# Sequence variation in an antibody Fv directed at a Bacteroidia hemerythrin

Target, hemerythrin from Bacteroidia (possibly one domain of it): MSFITWKDSFSVGVPSIDDQHRKLVEMINNLYDEFYKGITDEFLGNLIKELEKYTVYHFSYEEKFMKLYSYNGFKEHKGEHDQFIEQIQGFKTTVSKDNKTAVIDFATFLKNWLLKHIMGTDKKYSKLFSEKELY

Starting design, heavy and light variable domains: VH: EVQLVESGGGLVQPGGSLRLSCAASGFTFDDSSMHWVRQAPGKGLEWVARIIPLVDLTRYADSVKGRFTISADTSKNTAYLQMNSLRAEDTAVYYCAKVYLPLGTYFFDVWGQGTLVTVSS VL: DIQMTQSPSSLSASVGDRVTITCRASQDIYSDGKNYLAWYQQKPGKAPKLLIYWASNLQSGVPSRFSGSGSGTDFTLTISSLQPEDFATYYCQQYRRGIRTFGQGTKVEIK

The predicted pose of the binder on its target:
Amino acid sequence: MSFITWKDSFSVGVPSIDDQHRKLVEMINNLYDEFYKGITDEFLGNLIKELEKYTVYHFSYEEKFMKLYSYNGFKEHKGEHDQFIEQIQGFKTTVSKDNKTAVIDFATFLKNWLLKHIMGTDKKYSKLFSEKELY
Amino acid sequence: EVQLVESGGGLVQPGGSLRLSCAASGFTFDDSSMHWVRQAPGKGLEWVARIIPLVDLTRYADSVKGRFTISADTSKNTAYLQMNSLRAEDTAVYYCAKVYLPLGTYFFDVWGQGTLVTVSS
Amino acid sequence: DIQMTQSPSSLSASVGDRVTITCRASQDIYSDGKNYLAWYQQKPGKAPKLLIYWASNLQSGVPSRFSGSGSGTDFTLTISSLQPEDFATYYCQQYRRGIRTFGQGTKVEIK
């Protein structure tokens, strides 16, 4: 069973965004699974780097459409995005192949943040975006 | 003045390739979706493909999936249609058209003049 | 995909006649208070020209003899008094959710 199992309730009703959310779930699952297989600090660092890179891409994608369509919640939504990126930096200083607690805490943080964000904050734009040319 | 100018049409043999260009001016390119619509001789209009250049999001009609690729270069305000594995039934005038996304109106507000593509042995 | 069916495929009429063209969508194209339907006019050798959007809104510069009506799946373009310059082919088009499909066209010939 995957660390995060995709559920229909995670959908925000915008296929392109749902695909990106599925990719983020896949990357978090991979981080969790590869750590338990035994990895080097270099490989762990590369996984975190690629996750962070895709997260920035995904946030930029959402933010561009929020601006294009004048979404009223943009400032608050971007604030959550910026705070998440900052929190990732904090975890990066403590994770290592030899610190199991820190890696598990990081993976758990990623899971809880992403699911709360998808099911709460992202859904606030669902009606606006679902009627726009985003698919 | 808002303008779309197509180029790159011509005569090509079946199985060949051709690249169409649509040069845009007079509007903010990243606020639009760019479309190709074709019309075979004596026939009606058929939507072919769309790109949203702001995020490079593409979509294709089933009749052209896997053979055609729409793209855009924002620095040149130009959309492209790369057509590969051309067939006789692809013979048409190809129009470039645009939609202004922020208004949510989604009809084609500006059309180019069209460029003729003829696929013939 | 949403299929659009126009009727008739062609017609002949005299100057001054009232002309009616119908368009039927295979699925409801009404959403958020709007019908996602446009009408275009195309003259031989020319690009299409937008006449009507959101089913009934007249595009700027289009003569008031053109009007659109209908809702949901059934739509009508009316030319109240046909003029010689109205010789053209007319297309309906749905644009709900980004997938665009056109009716097959209605050719209007002036007697």

## The site and the starting interface

Hemerythrins are non-heme iron proteins best known for binding oxygen. Residues are numbered sequentially along each chain shown. Every structure and every change in binding described here was computed by a model; none was measured.

The starting design was modelled against two neighbouring surfaces of the target. One is helical and largely nonpolar, with Y61, K64, F65, L68 and Y69. The other is the C-terminal tail, where E131, K132 and E133 supply charge and L134 and Y135 supply nonpolar surface.

Heavy-chain CDR-H2 spanned both. I52, L54 and V55 covered the helical patch, L57 lay against L134 and Y135, R59 rested on Y135, and R50 formed a salt bridge with E133. S33 in CDR-H1 hydrogen-bonded to E133. In CDR-H3, L101 and P102 met L68, while Y106 contacted K132 and E133. From the light chain, D32 paired with K127 and R100 with E133.

## Trial 1: heavy-chain L54->Q/V55->A

Both mutations fell in CDR-H2. L54 had packed against target K64 and L68, and V55 against Y61, K64 and F65. The pair is expected to reduce affinity, so the starting design remained the running best. The model gave no reliable placement for the variant, leaving its contacts unknown. A likely reason is the loss of nonpolar surface, since glutamine is polar and alanine is small.

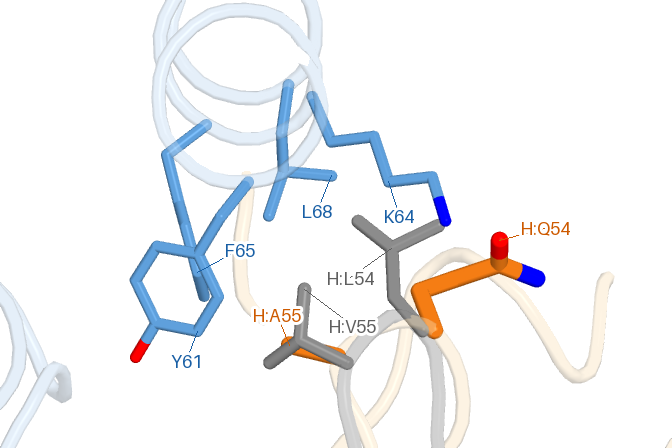
Heavy-chain L54->Q/V55->A near target Y61, K64, F65 and L68, laid onto the earlier pose, with old side chains gray, new ones orange and target residues blue. The close-ups each come from a single predicted structure, whose polar contacts are dashed; the text counts only contacts that most of the models share.

## Trial 2: heavy-chain R59->H/light-chain R100->I

R59, in CDR-H2, had rested on target Y135; R100, in CDR-L3, had formed a salt bridge with E133. Reduced affinity is expected for this pair too, and it was not carried forward. No dependable pose was available to show what replaced the old contacts. Isoleucine has no charge to offer E133, which may have contributed, but the two mutations were not separated.

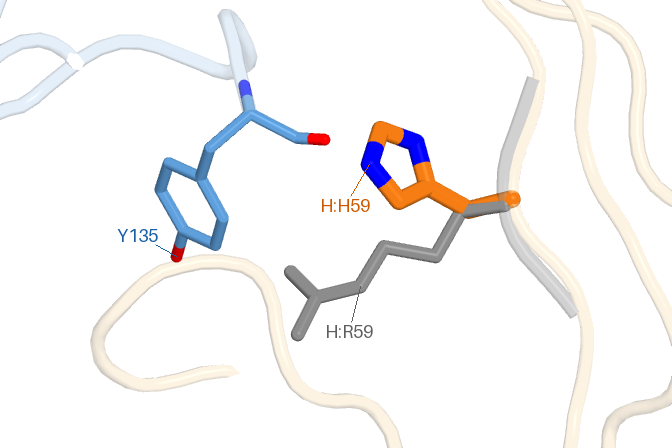
Heavy-chain R59->H laid onto the earlier pose, with target Y135.

## Trial 3: light-chain R96->Y

R96 sits in CDR-L3 and had no lasting contact with the target in the starting design. Its replacement by tyrosine is expected to reduce affinity, and the running best was unchanged. The contacts do not explain this, and the variant's own pose was uncertain. One possibility is that removing a positive charge weakened the general attraction to the acidic tail.

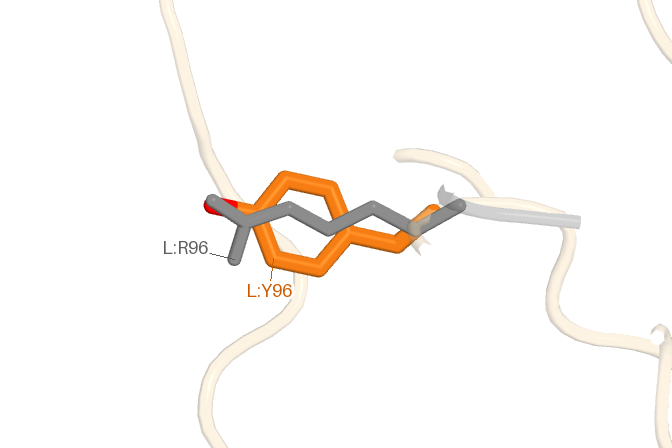
Light-chain R96->Y laid onto the earlier pose, where no target residue is close enough to be drawn.

## Trial 4: heavy-chain D31->E/H35->N

These CDR-H1 residues had only marginal contacts, D31 with target L68 and H35 with E133. Together the mutations are expected to enhance affinity greatly, and the double mutant became the running best. E31 now packed against L68, whereas N35 had no stable contact. Elsewhere, light-chain Y95 gained contact with E133 and heavy-chain L57 lost Y135. Glutamate keeps the charge of aspartate but is longer, which may explain its better reach to L68. How much each mutation contributed is unknown.

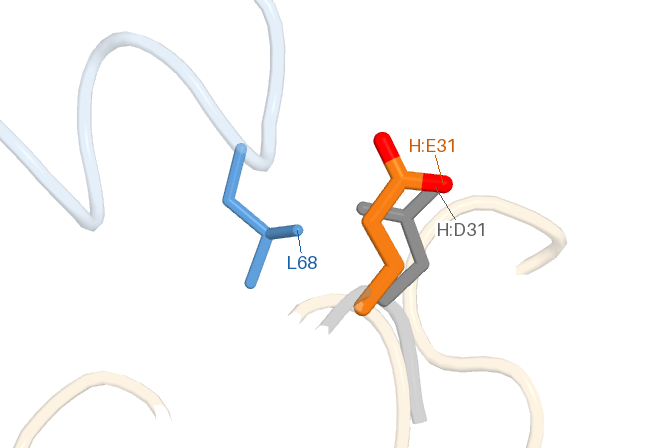
Heavy-chain D31->E beside target L68.

## Trial 5: light-chain R97->L

In the running best, R97 of CDR-L3 packed against target Y135. Leucine here is expected to reduce affinity severely, and the mutation was dropped. The new arrangement could not be modelled with confidence. Leucine could still offer nonpolar surface to Y135, so the lost positive charge, close to an acidic tail, is the more plausible cause.

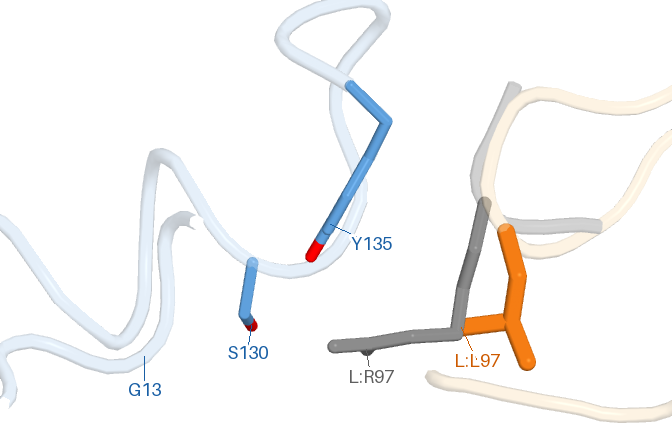
Light-chain R97->L laid onto the earlier pose, with target G13, S130 and Y135.

## Trial 6: light-chain N57->S/Y95->R/G98->D

N57, in CDR-L2, had no stable target contact. In CDR-L3, Y95 packed against target E133 and G98 just grazed Y135. A large loss of affinity is expected from the triple mutant, and the running best stayed in place. Its pose was too uncertain to interpret. D98 may have been unfavorable because it brought negative charge towards a tail already carrying E131 and E133, although this trial could not isolate it.

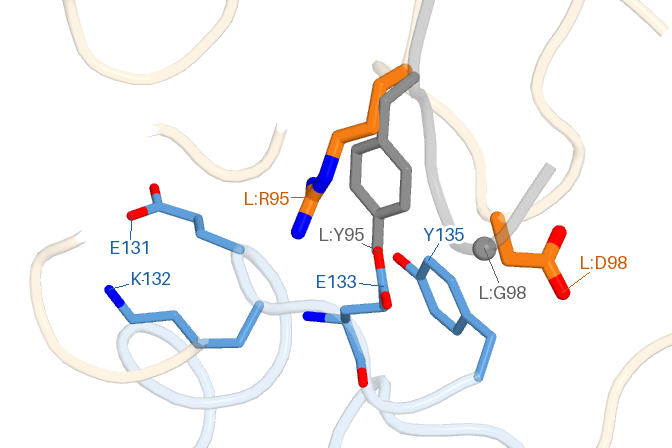
Light-chain Y95->R/G98->D near target E131, K132, E133 and Y135.

## Trial 7: heavy-chain I52->D/light-chain Y95->K/R97->E

I52 of CDR-H2 packed against target F65 and E133, light-chain Y95 against E133, and light-chain R97 against Y135. This combination is also expected to reduce affinity by a wide margin, and none of it was kept. No trustworthy contacts could be assigned to the new residues. Two of them, D52 and E97, introduced negative charge near E133 and the rest of the acidic tail, a probable source of repulsion. The effect of K95 remained hidden.

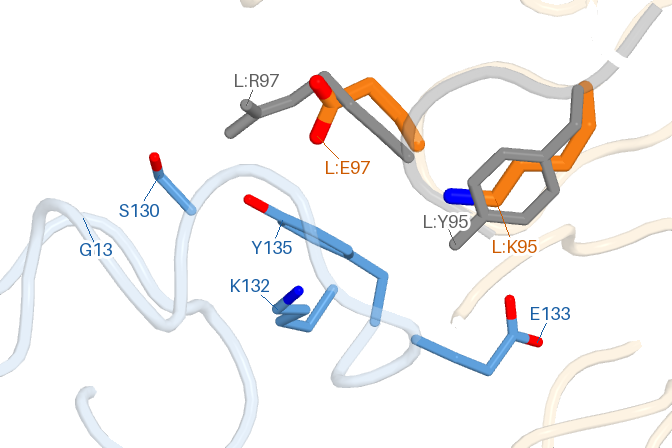
Light-chain Y95->K/R97->E laid onto the earlier pose, with target G13, S130, K132, E133 and Y135.

## Trial 8: heavy-chain G104->M/Y106->F

Both residues belong to CDR-H3. G104 had no stable contact, while Y106 packed against target K132 and E133. The pair is expected to reduce affinity strongly, so the running best was retained. The binder was modelled in a different position on the target, with M104 against Q87, G90 and F91 and F106 against E86 and Q87. The contacts show that the original site was abandoned, but not why.

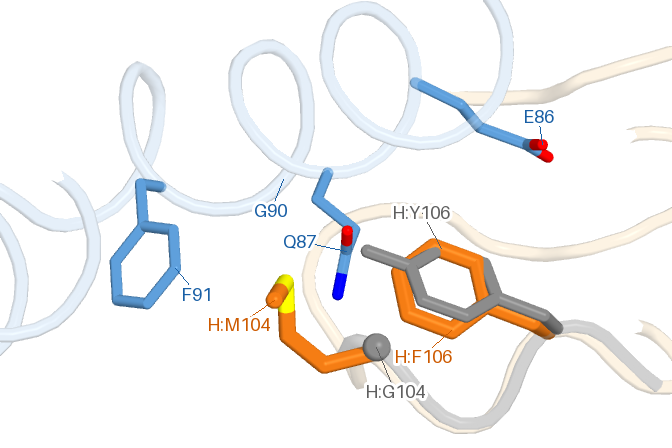
Heavy-chain G104->M/Y106->F in the new pose, with the old binder overlaid and target E86, Q87, G90 and F91 shown.

## Trial 9: heavy-chain P102->W/light-chain D32->Y

P102, in CDR-H3, packed against target L68, and D32, in CDR-L1, against E131. Much weaker binding is predicted for the double mutant, which was discarded. Its contacts could not be resolved. Tryptophan is far larger than proline and may not have fitted beside L68, but the change at D32 could equally have been responsible.

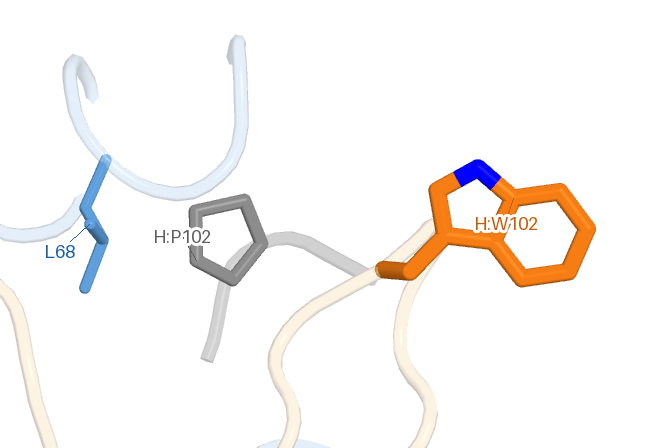
Heavy-chain P102->W laid onto the earlier pose, with target L68.

## Trial 10: light-chain S31->R/G98->S

S31 of CDR-L1 hydrogen-bonded to target E131, and G98 of CDR-L3 made only slight contact with Y135. The two mutations together are expected to reduce affinity markedly, and neither was adopted. The pose was again unclear. Charge alone would have favored R31 near E131, so added bulk at one or both positions is a more likely explanation.

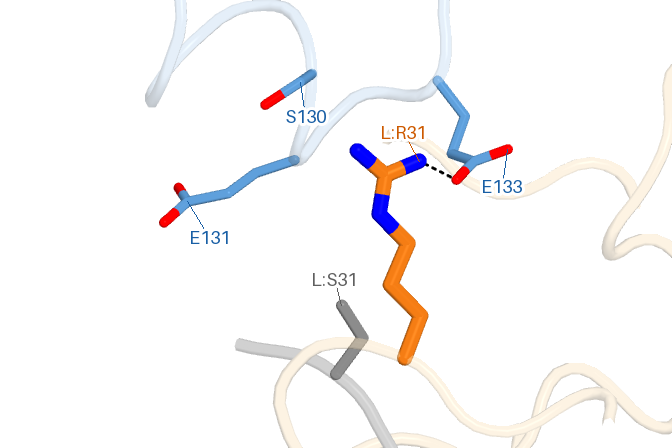
Light-chain S31->R near target S130, E131 and E133.

## Trial 11: heavy-chain R59->L/Y106->F/light-chain Y95->R

R59 packed against target Y135, Y106 against K132 and E133, and light-chain Y95 against E133. The triple mutant is expected to enhance affinity and replaced the running best. R95 formed a salt bridge with E133 and hydrogen-bonded to the backbone of E131. L59 had no stable contact, and F106 only skimmed E133. Heavy-chain R50 exchanged its packing on E133 for a hydrogen bond to that residue's backbone, and L57 regained Y135. The charge match between R95 and E133 is a reasonable explanation, but the trial did not isolate it.

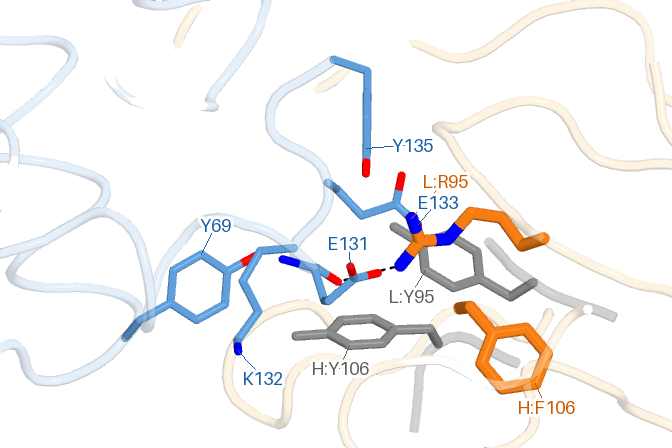
Heavy-chain Y106->F and light-chain Y95->R near target Y69, E131, K132, E133 and Y135.

## Trial 12: light-chain G98->D

This mutation was tested alone, with R95 now in place. G98 still made only minor contact with target Y135. Aspartate is expected to reduce affinity severely, and glycine was kept. Without a reliable pose, the cause remained an inference: negative charge near the acidic tail, added bulk, or both. The result also makes D98 a likely contributor to the loss in trial 6.

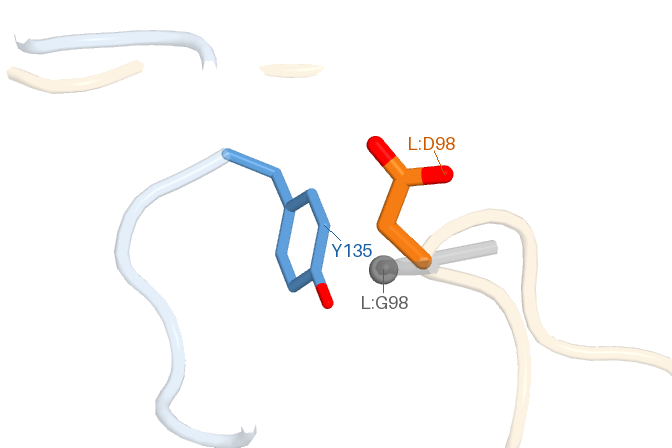
Light-chain G98->D laid onto the earlier pose, with target Y135.

## Trial 13: heavy-chain V55->L/L57->D

In CDR-H2, V55 packed against target Y61, K64 and F65, and L57 against L134 and Y135. The double mutant is expected to reduce affinity heavily, leaving the running best intact. The model did not settle on a clear pose. Placing a charged aspartate against nonpolar L134 and Y135 probably carried a cost; the part played by L55 is unknown.

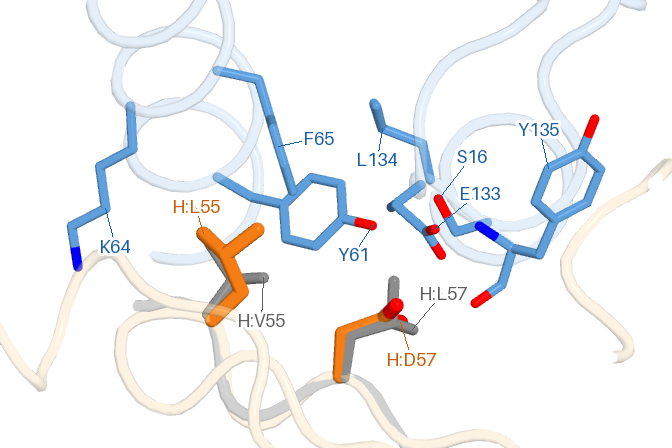
Heavy-chain V55->L/L57->D laid onto the earlier pose, with target S16, Y61, K64, F65, E133, L134 and Y135.

## Trial 14: heavy-chain G104->M

G104 of CDR-H3 had only faint contact with target Y69 and K132. Methionine, tested alone on the running best, is expected to enhance affinity, and it was carried forward. M104 packed against Y69 and K132, and neighbouring F106 now packed against Y69, K132 and E133. A larger nonpolar side chain plausibly filled space that glycine had left open. The same M104/F106 pair had fared badly in trial 8, before L59 and R95 were present, so its effect appears to depend on background.

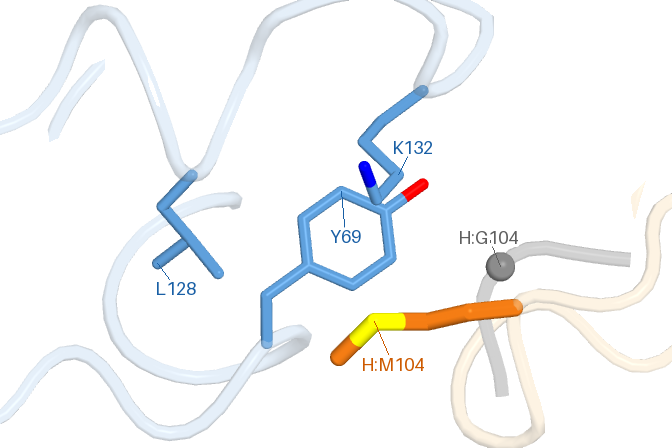
Heavy-chain G104->M near target Y69, L128 and K132.

## The final design

The design from trial 14 was the overall best, with much stronger predicted binding than the starting design. It carried heavy-chain D31->E/H35->N/R59->L/G104->M/Y106->F and light-chain Y95->R.

Final design, heavy and light variable domains: VH: EVQLVESGGGLVQPGGSLRLSCAASGFTFDESSMNWVRQAPGKGLEWVARIIPLVDLTLYADSVKGRFTISADTSKNTAYLQMNSLRAEDTAVYYCAKVYLPLMTFFFDVWGQGTLVTVSS VL: DIQMTQSPSSLSASVGDRVTITCRASQDIYSDGKNYLAWYQQKPGKAPKLLIYWASNLQSGVPSRFSGSGSGTDFTLTISSLQPEDFATYYCQQRRRGIRTFGQGTKVEIK

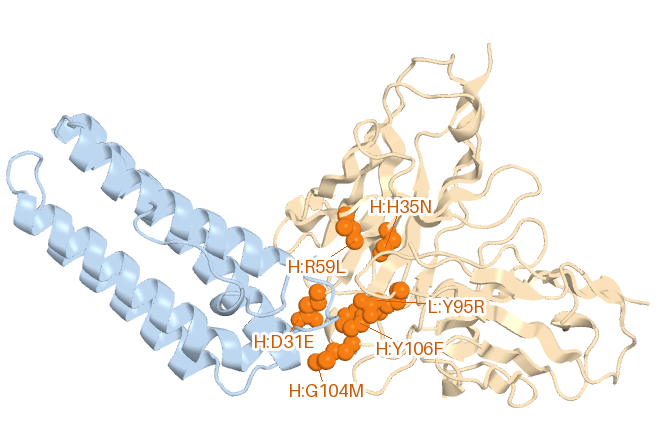
The whole final complex, with the target pale blue, the binder pale orange and the side chains that differ from the start shown as orange spheres.

## What this target wants from a binder

The predictions favor a nonpolar heavy-chain surface against the helical patch. In the final model, I52, L54 and V55 covered Y61, K64 and F65, while E31, L101 and P102 met L68. Losses followed changes at 52, 54, 55 and 102, but always in combination, so the need at each position is likely rather than proven. M104 has the clearest support, having been favorable alone, though only in the later background.

The C-terminal tail calls for two kinds of side chain. Nonpolar L57 and L59 suited L134 and Y135, and aspartate at 57 is best avoided. Positive charge suited E131 and E133: heavy-chain R50 and light-chain R95, R96 and R100 all formed salt bridges there. R97 packed against Y135 and hydrogen-bonded to E131 through its own backbone. Single mutations support keeping arginine at light-chain 96 and 97; the case for 95 and 100 rests on combined changes.

Light-chain G98 is best left as glycine, since aspartate was unfavorable even alone. In CDR-L1, small S31 lay against E131 and acidic D32 paired with K132, so keeping both is the cautious choice. Overall, the predictions favor nonpolar side chains over the helices, arginines around the tail's glutamates, and no added negative charge beside that tail.